Tuning a minibinder against uracil phosphoribosyltransferase

The starting design is a 66-residue, three-helix minibinder set against uracil phosphoribosyltransferase from Methanothermobacter thermautotrophicus.

Target sequence: MDGERMMLRVIDNLIVREKLTTIRCRGIDPASFRRGVTDIGRYMAYEFADTLKWREVEVETPLGTASGVEITDRDRIVLLSILRASLPFTEGVMKVFPEAEHGIIGARRSDEPPFRVSIDYIRVPELDDKILVIADPMLATGNTMIGILEALEAHGSPARTVVFNIISSRMGLDRVLQRGIDVYTCGVEEEVNDMGYIVPGLGDAGDLAFGRPSD

Starting design: SNDEALRRLLAEVRAVRKEEGSGGSPITLALLDFIEASALYALDSDSEKRKKDLLEAAREMKKAIQ

The two are predicted to dock like this:
Amino acid sequence: MDGERMMLRVIDNLIVREKLTTIRCRGIDPASFRRGVTDIGRYMAYEFADTLKWREVEVETPLGTASGVEITDRDRIVLLSILRASLPFTEGVMKVFPEAEHGIIGARRSDEPPFRVSIDYIRVPELDDKILVIADPMLATGNTMIGILEALEAHGSPARTVVFNIISSRMGLDRVLQRGIDVYTCGVEEEVNDMGYIVPGLGDAGDLAFGRPSD
Amino acid sequence: SNDEALRRLLAEVRAVRKEEGSGGSPITLALLDFIEASALYALDSDSEKRKKDLLEAAREMKKAIQ
């Protein structure tokens, strides 16, 4: 089927690249990190929106009738947040798609190899025939994303699944693309260290956004 | 246990809210309220109060997004 190719979109917009540079800087404060992540989420949603179905419409202005457009896929979008790091990221996406239904996933990764993932909490709407958008700032080993995709199988069969990342490893990216899932990312990096972190990456996005949790 | 996971989720939500502070994004704060209400309802699904709170949180989330 020629029309169903796996797709990777690497965002090359200069403003986005500058924002990525800023959020990666050692010593960034949490509020600045959250704002940058939100801004990237908004821009990525604009890039994604160009792939949605739409129709021509007419609109009445104070001075006459003008041609316009209406996105017809808006009501089919389901946006998933993965606690905690994805919250500012999905905030940016929601500014573009305020009508989107929203799902919430709490997931944990083990601190020890093989870094197994448990889904602590899942609340999602019915996914049949929806356009599912999963926003997660970092795609490192891919364990968390694959675990989430597997858990979501019980919640319906989306017509389309798209993953939004800020930084993706080659390893994690290949695992997601092999499942026939489109990925939007701001960067692809080759190294994942022994702790499961992308290098040079940016660090722990949850900690950068919200501080280290109390033990 | 499932209850332990839900209580850990609640603790995470409360910690994120504290870091976000009173000047935080209305959308993020509304999402946190919705997550909290969802977890509380899951811990006691027979509670009419928690069901009402969840429905109110969902309405407030829609308002915050617009």
């Amino acid at each position: 089927m020629d029309g169903e190719r796996m797709m990777l979109r690497v965002i090359d917009n200069l403003i986005v690249r500058e924002k990525l540079t800023t959020i990666r800087c050692r010593g960034i404060d949490p509020a600045s990190f959250r704002r940058g992540v939100t801004d990237i989420g908004r821009y990525m949603a604009y890039e994604f929106a160009d792939t949605l179905k739409w129709r021509e419409v007419e609109v009445e202005t104070p001075l006459g009738t003008a041609s316009g457009v209406e996105i017809t896929d808006r009501d089919r979008i389901v946006l998933l947040s993965i606690l905690r790091a994805s919250l500012p990221f999905t905030e940016g996406v929601m500014k573009v798609f305020p009508e989107a239904e929203h799902g919430i996933i709490g997931a944990r990764r083990s601190d020890e190899p093989p870094f197994r993932v448990s889904i602590d909490y899942i609340r999602v709407p019915e996914l049949d025939d929806k356009i599912l958008v999963i926003a997660d700032p970092m795609l490192a080993t891919g364990n968390t994303m694959i675990g989430i995709l597997e858990a979501l199988e019980a919640h319906g069969s989306p017509a389309r699944t798209v993953v939004f990342n800020i930084i993706s490893s080659r390893m994690g990216l290949d695992r997601v693309l092999q499942r026939g899932i489109d990925v939007y990312t701001c960067g692809v990096e080759e190294e994942v260290n022994d702790m499961g972190y992308i290098v040079p990456g940016l660090g722990d996005a949850g900690d950068l956004a919200f501080g280290r949790p109390s033990d | 246990s499932n209850d332990e996971a839900l209580r850990r989720l609640l603790a995470e939500v409360r910690a994120v809210r504290k870091e976000e502070g009173s000047g935080g994004s209305p959308i993020t704060l509304a999402l946190l309220d919705f997550i909290e209400a969802s977890a509380l309802y899951a811990l006691d699904s027979d509670s009419e109060k928690r069901k009402k709170d969840l429905l109110e949180a969902a309405r407030e989330m829609k308002k915050a997004i617009q």

The binder's first helix runs from the target's D120 and Y121 past R84 to F210. Its second lies against the target's L83, E91, M94 and I104, and its third reaches P98. All structures here are predicted, and each effect comes from comparing computed interfaces, not from measurement. Mutations always name binder residues, and each mutant is built on and compared with the working design, the best so far.

1. Problem: The binder's L9 rests against the target's L83 and Y121, and its E19 against the target's F210. Would L9K+E19F be preferred over the starting design for engaging the target? Solution: No, the starting design is predicted to bind better and stays. The mutant cannot be placed confidently. Putting a charge in a hydrophobic contact at position 9 may be costly, but the two mutations cannot be separated.

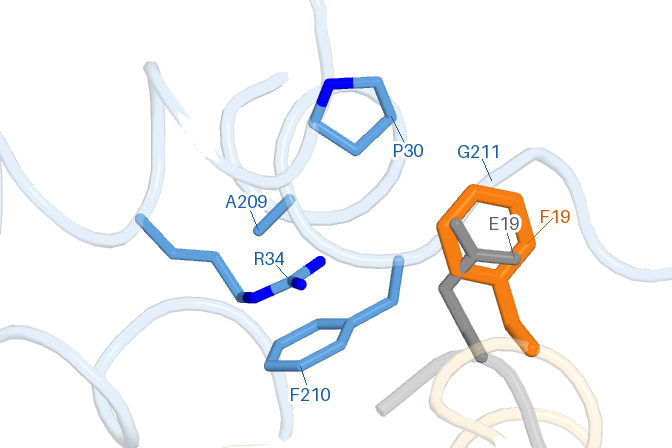
E19F near the target's P30, R34, A209, F210 and G211, with the old side chain gray, the new one orange and target residues blue. The close-ups each come from a single predicted structure, whose polar contacts are dashed; the description keeps to bonds found in a majority of the models.

2. Problem: The binder's A5 touches the target's D120, while its L54 only grazes the target's R123. After A5V+L54K, does the binder attach better? Solution: No, it is predicted to attach less well, and both mutations are dropped. Its position on the target is uncertain. Valine may crowd the aspartate, or lysine may be repelled by the arginine.

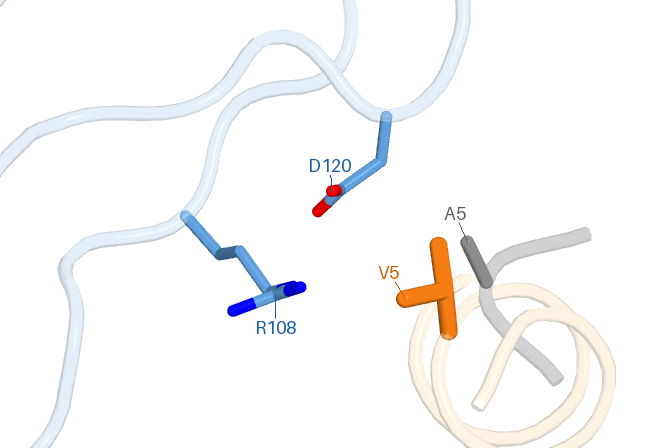
A5V beside the target's R108 and D120.

3. Problem: The binder's R8 lies against the like-charged target R108, and its V16 meets the target's R84 and F210. Does R8K+V16A retain less affinity than the working design? Solution: Yes, it is predicted to retain less and is set aside. No reliable arrangement emerges. Lysine keeps the positive charge and alanine offers less hydrophobic surface, so the pair plausibly gives up packing without relieving repulsion.

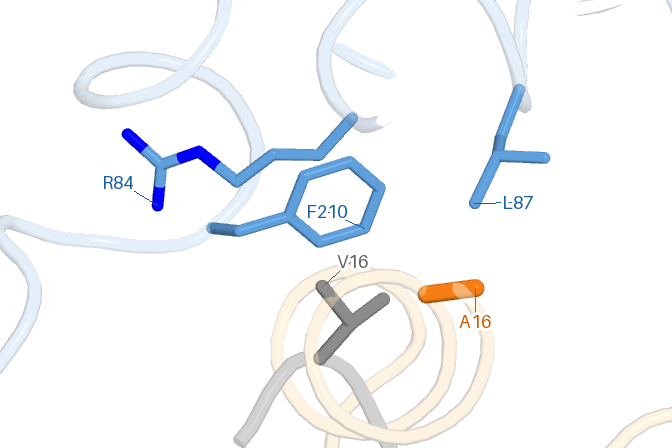
V16A, laid onto the earlier design's pose, with the target's R84, L87 and F210.

4. Problem: The binder's I35 nestles against the target's L83 and I104. Would I35M be preferred? Solution: No, the working design is predicted to bind better and is kept. The mutant has no dependable placement. Methionine is also hydrophobic, so shape is the likelier issue: this spot may suit a compact, branched side chain better than a long, flexible one.

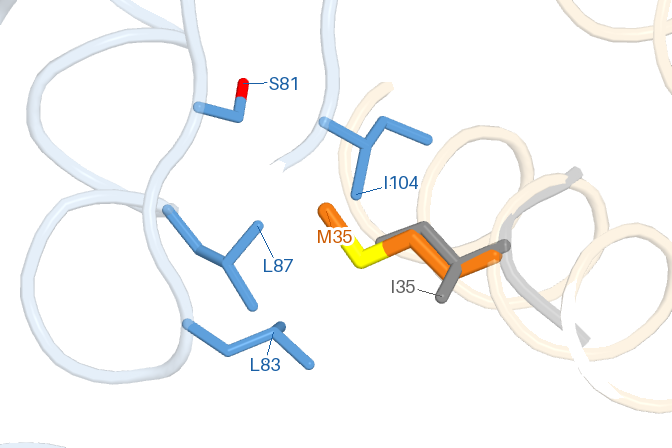
I35M among the target's S81, L83, L87 and I104.

5. Problem: The binder's Y41 has no consistent contact with the target, and its I65 lies on the target's M94 and P98. Does Y41W+I65A attach better? Solution: Yes, it is predicted to attach better and becomes the working design. W41 leans on the target's R123, A65 keeps both of isoleucine's partners, and the binder's S38 gains a backbone hydrogen bond with the target's Y121. Tryptophan's broad ring suits an arginine neighbor, though either mutation could supply the gain.

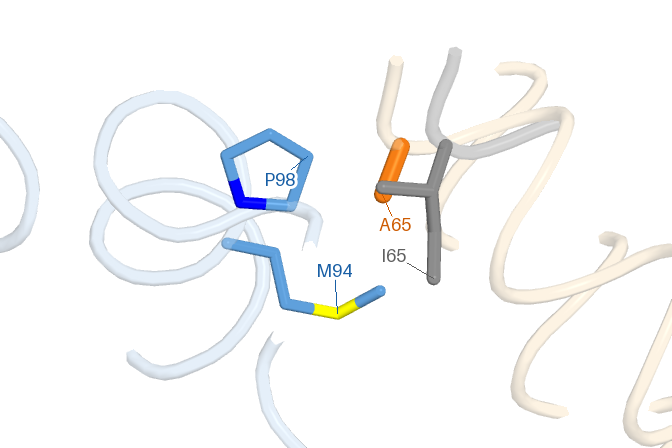
I65A beside the target's M94 and P98.

6. Problem: The binder's W41 contacts the target's R123, and its M61 the target's H102. Does W41Y+M61W retain less affinity? Solution: Yes, less affinity is predicted, and the working design stands. The mutant does not settle convincingly on the target. Losing the tryptophan contact at position 41, adding bulk at 61, or both could be responsible.

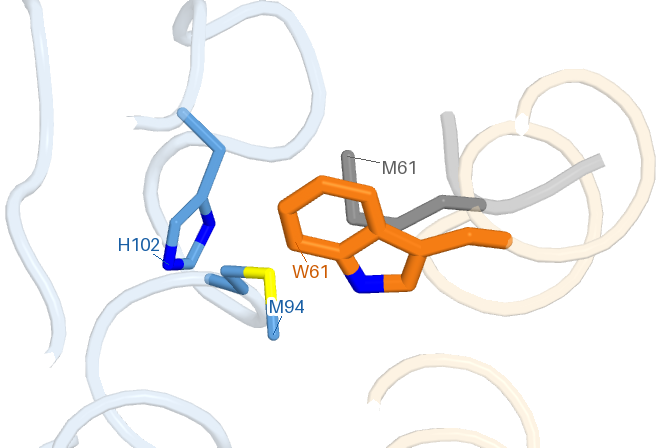
M61W near the target's M94 and H102.

7. Problem: S25, in a binder loop, hydrogen-bonds to the target's E91. Would S25G be preferred? Solution: No, the two are predicted to bind about equally, so serine stays. Glycine only brushes E91, and the binder's A65 loses touch with the target's M94. The hydrogen bond seems to add little, perhaps because water can serve both partners equally well.

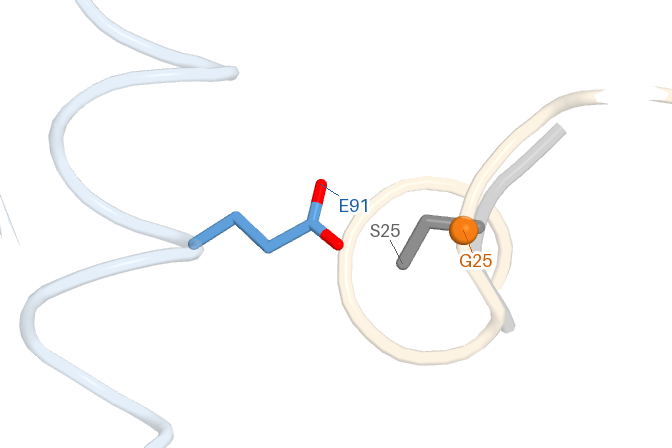
S25G beside the target's E91.

8. Problem: The binder's T28 also hydrogen-bonds to the target's E91. After T28M, does the binder attach better? Solution: Yes, it is predicted to attach far better, and this mutant becomes the working design. M28 reaches the target's L87 and P88, while the binder's V16 shifts from the target's R84 to L87. Covering this hydrophobic patch is probably worth much more than the lost hydrogen bond.

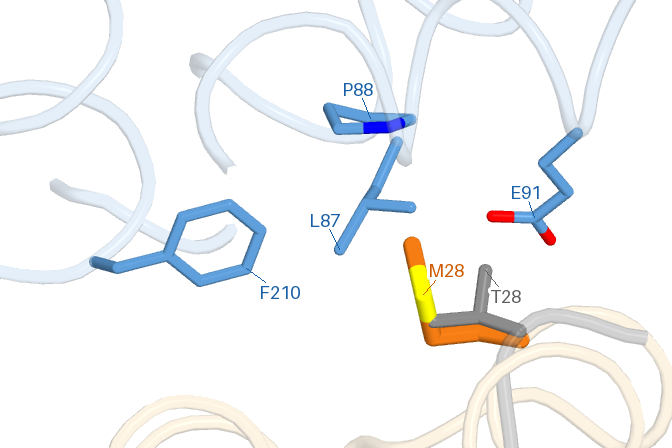
T28M with the target's L87, P88, E91 and F210.

9. Problem: The binder's F34 lies across the target's H102 and I104. Does F34K retain less affinity? Solution: Yes, it is predicted to retain far less and is discarded. The mutant cannot be positioned with confidence. A flat, nonpolar ring probably covers these strand residues in a way that a slender, charged lysine cannot.

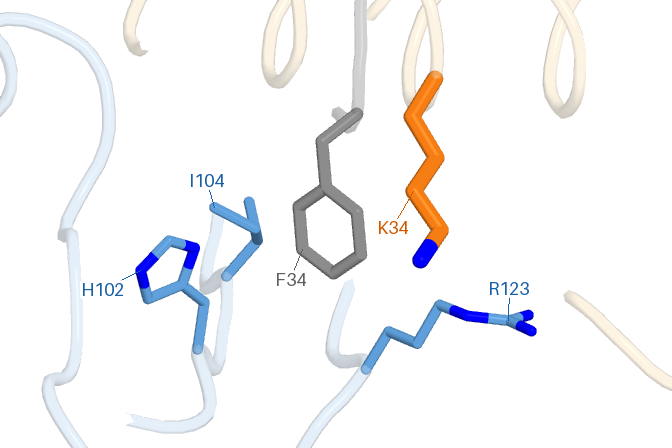
F34K near the target's H102, I104 and R123.

10. Problem: The binder's F34 still covers the target's H102 and I104, and its L54 skims the target's R123. Would F34K+L54Y be preferred? Solution: No, the working design is predicted to bind better and remains. K34 hydrogen-bonds to the target's H102, including its backbone, and Y54 only skims R123. The binder's V16 regains the target's R84, but its S38 loses the bond with the target's Y121. Polar bonds apparently do not replace the ring. The drop is smaller than with F34K alone, although tyrosine's faint contact does not explain why.

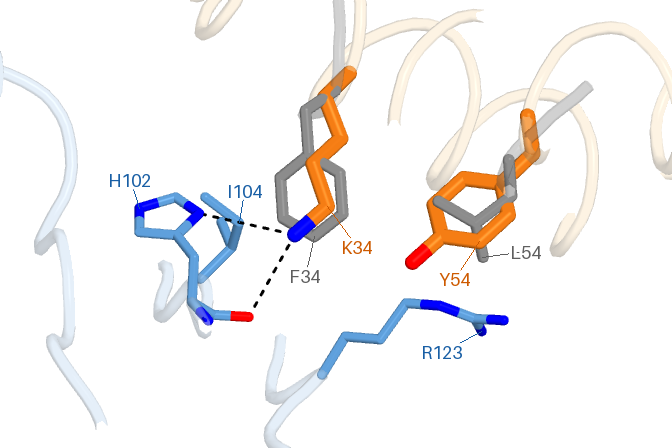
F34K+L54Y with the target's H102, I104 and R123.

11. Problem: The binder's E20 forms a salt bridge with the target's R34, and its I35 touches the target's L83 and I104. Does E20V+I35V attach better? Solution: Yes, better attachment is predicted, and both mutations enter the working design. V20 trades the salt bridge for the target's F210, while V35 keeps isoleucine's partners. The binder's V16 moves from the target's L87 back to R84, and its S38 and L54 settle against the target's Y121 and R123, respectively. New hydrophobic contact or a closer fit could explain the gain, and neither mutation is tested alone.

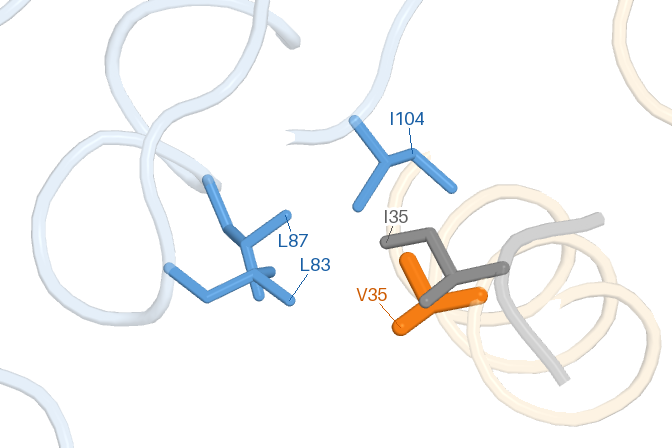
I35V among the target's L83, L87 and I104.

12. Problem: The binder's V16 meets the target's R84 and F210, and its M28 covers the target's L87 and P88. Does V16I+M28T retain less affinity? Solution: Yes, far less is predicted, so neither mutation is kept. I16 adds contact with the target's L87, and T28 returns to hydrogen bonding with the target's E91. Given T28M's effect alone, losing methionine is the likely main cause, though isoleucine's share is unknown.

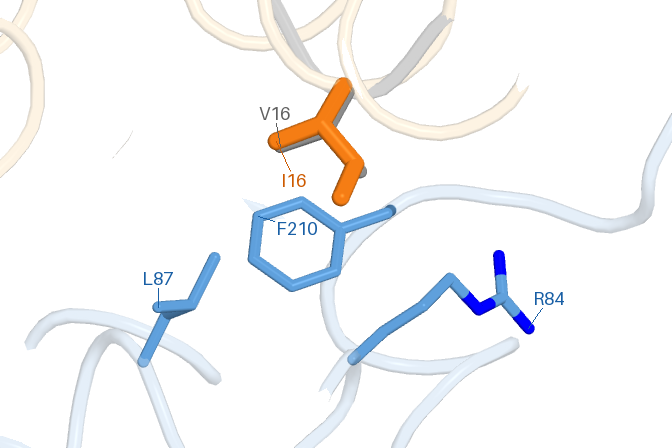
V16I with the target's R84, L87 and F210.

13. Problem: In the current working design, the binder's F34 rests chiefly on the target's I104. Would F34K be preferred in this setting? Solution: No, the working design is predicted to bind far better and keeps its phenylalanine. The mutant's placement is again uncertain. The ring's hydrophobic cover seems to matter even with valine next door at position 35.

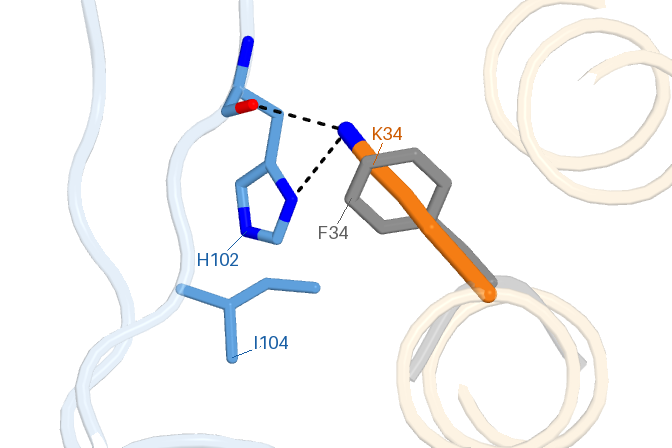
F34K beside the target's H102 and I104.

14. Problem: The binder's V35 sits against the target's L83 and I104, while its K62 lightly brushes the target's P98, E99 and A100. After V35M+K62Y, does the binder attach better? Solution: No, it is predicted to attach less well, and the pair is dropped. M35 extends its contacts to the target's S81 and L87, and Y62 lies against P98 and E99. Touching more need not mean fitting better. The result agrees with I35M and may reflect crowding, but tyrosine could also contribute.

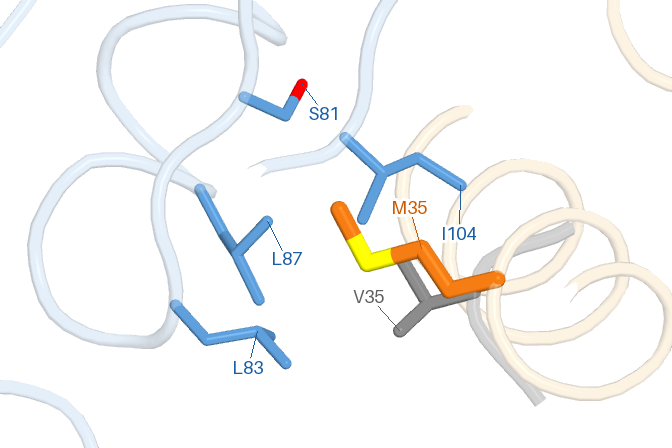
V35M among the target's S81, L83, L87 and I104.

15. Problem: The binder's E12 makes a salt bridge with the target's R84, and its K62 hovers by the target's P98, E99 and A100. Does E12M+K62M retain less affinity? Solution: No, it is predicted to retain about the same, and the working design is unchanged. M12 contacts the target's L83 and R84, and M62 contacts E99. Nonpolar packing may make up for the salt bridge, or the two mutations may offset each other.

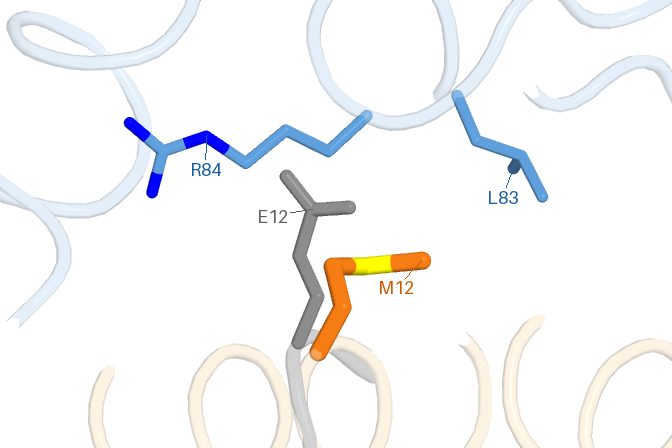
E12M beside the target's L83 and R84.

16. Problem: The binder's A39 is just within reach of the target's Y121. Would A39L be preferred? Solution: Yes, it is predicted to bind better and becomes the working design. L39 sits against the tyrosine. The binder's L9 leaves the target's L83 for G106 and D120, and its M28 adds contact with the target's E91. Leucine probably fills space beside the ring that alanine leaves open.

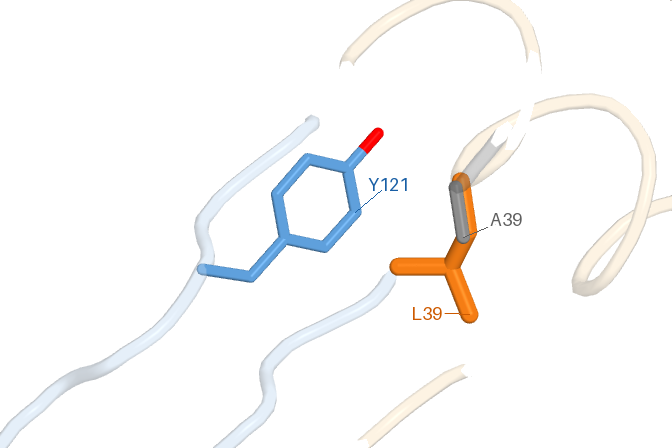
A39L beside the target's Y121.

The best design overall carries E20V+T28M+I35V+A39L+Y41W+I65A. It is predicted to bind far better than the starting design, with a confidently modelled interface.

Final design: SNDEALRRLLAEVRAVRKEVGSGGSPIMLALLDFVEASLLWALDSDSEKRKKDLLEAAREMKKAAQ

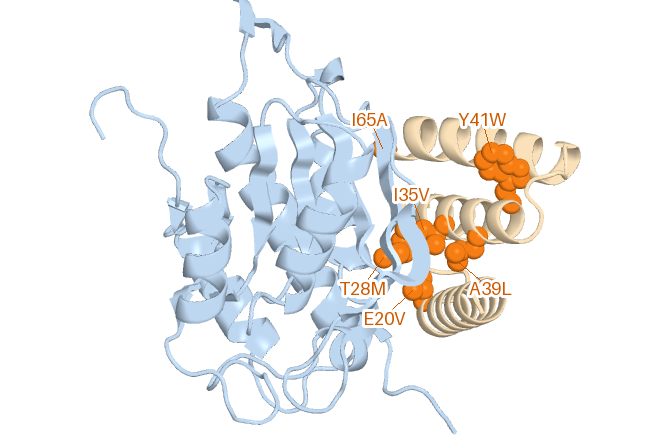
The whole final complex, with the target pale blue, the binder pale orange and side chains that differ from the start as orange spheres.

The predictions favor well-fitted hydrophobic side chains against this target. The clearest evidence is for three binder positions: methionine at 28 over the target's L87 and P88, an aromatic ring at 34 over the target's H102 and I104, and leucine at 39 against the target's Y121. At binder position 35, facing the target's L83 and I104, they favor compact valine or isoleucine. Valine at 20 by the target's F210, tryptophan at 41 by the target's R123 and alanine at 65 by the target's P98 are supported only as members of pairs.

The predictions argue against lysine at binder position 34, methionine at 35 and a return to threonine at 28. Paired mutations suggest, less firmly, keeping the binder's L9 and V16. Several polar contacts appear negotiable, since the binder's hydrogen bonds from S25 and T28 and its salt bridges from E12 and E20 can each be given up in a mutant predicted to bind about as well or better.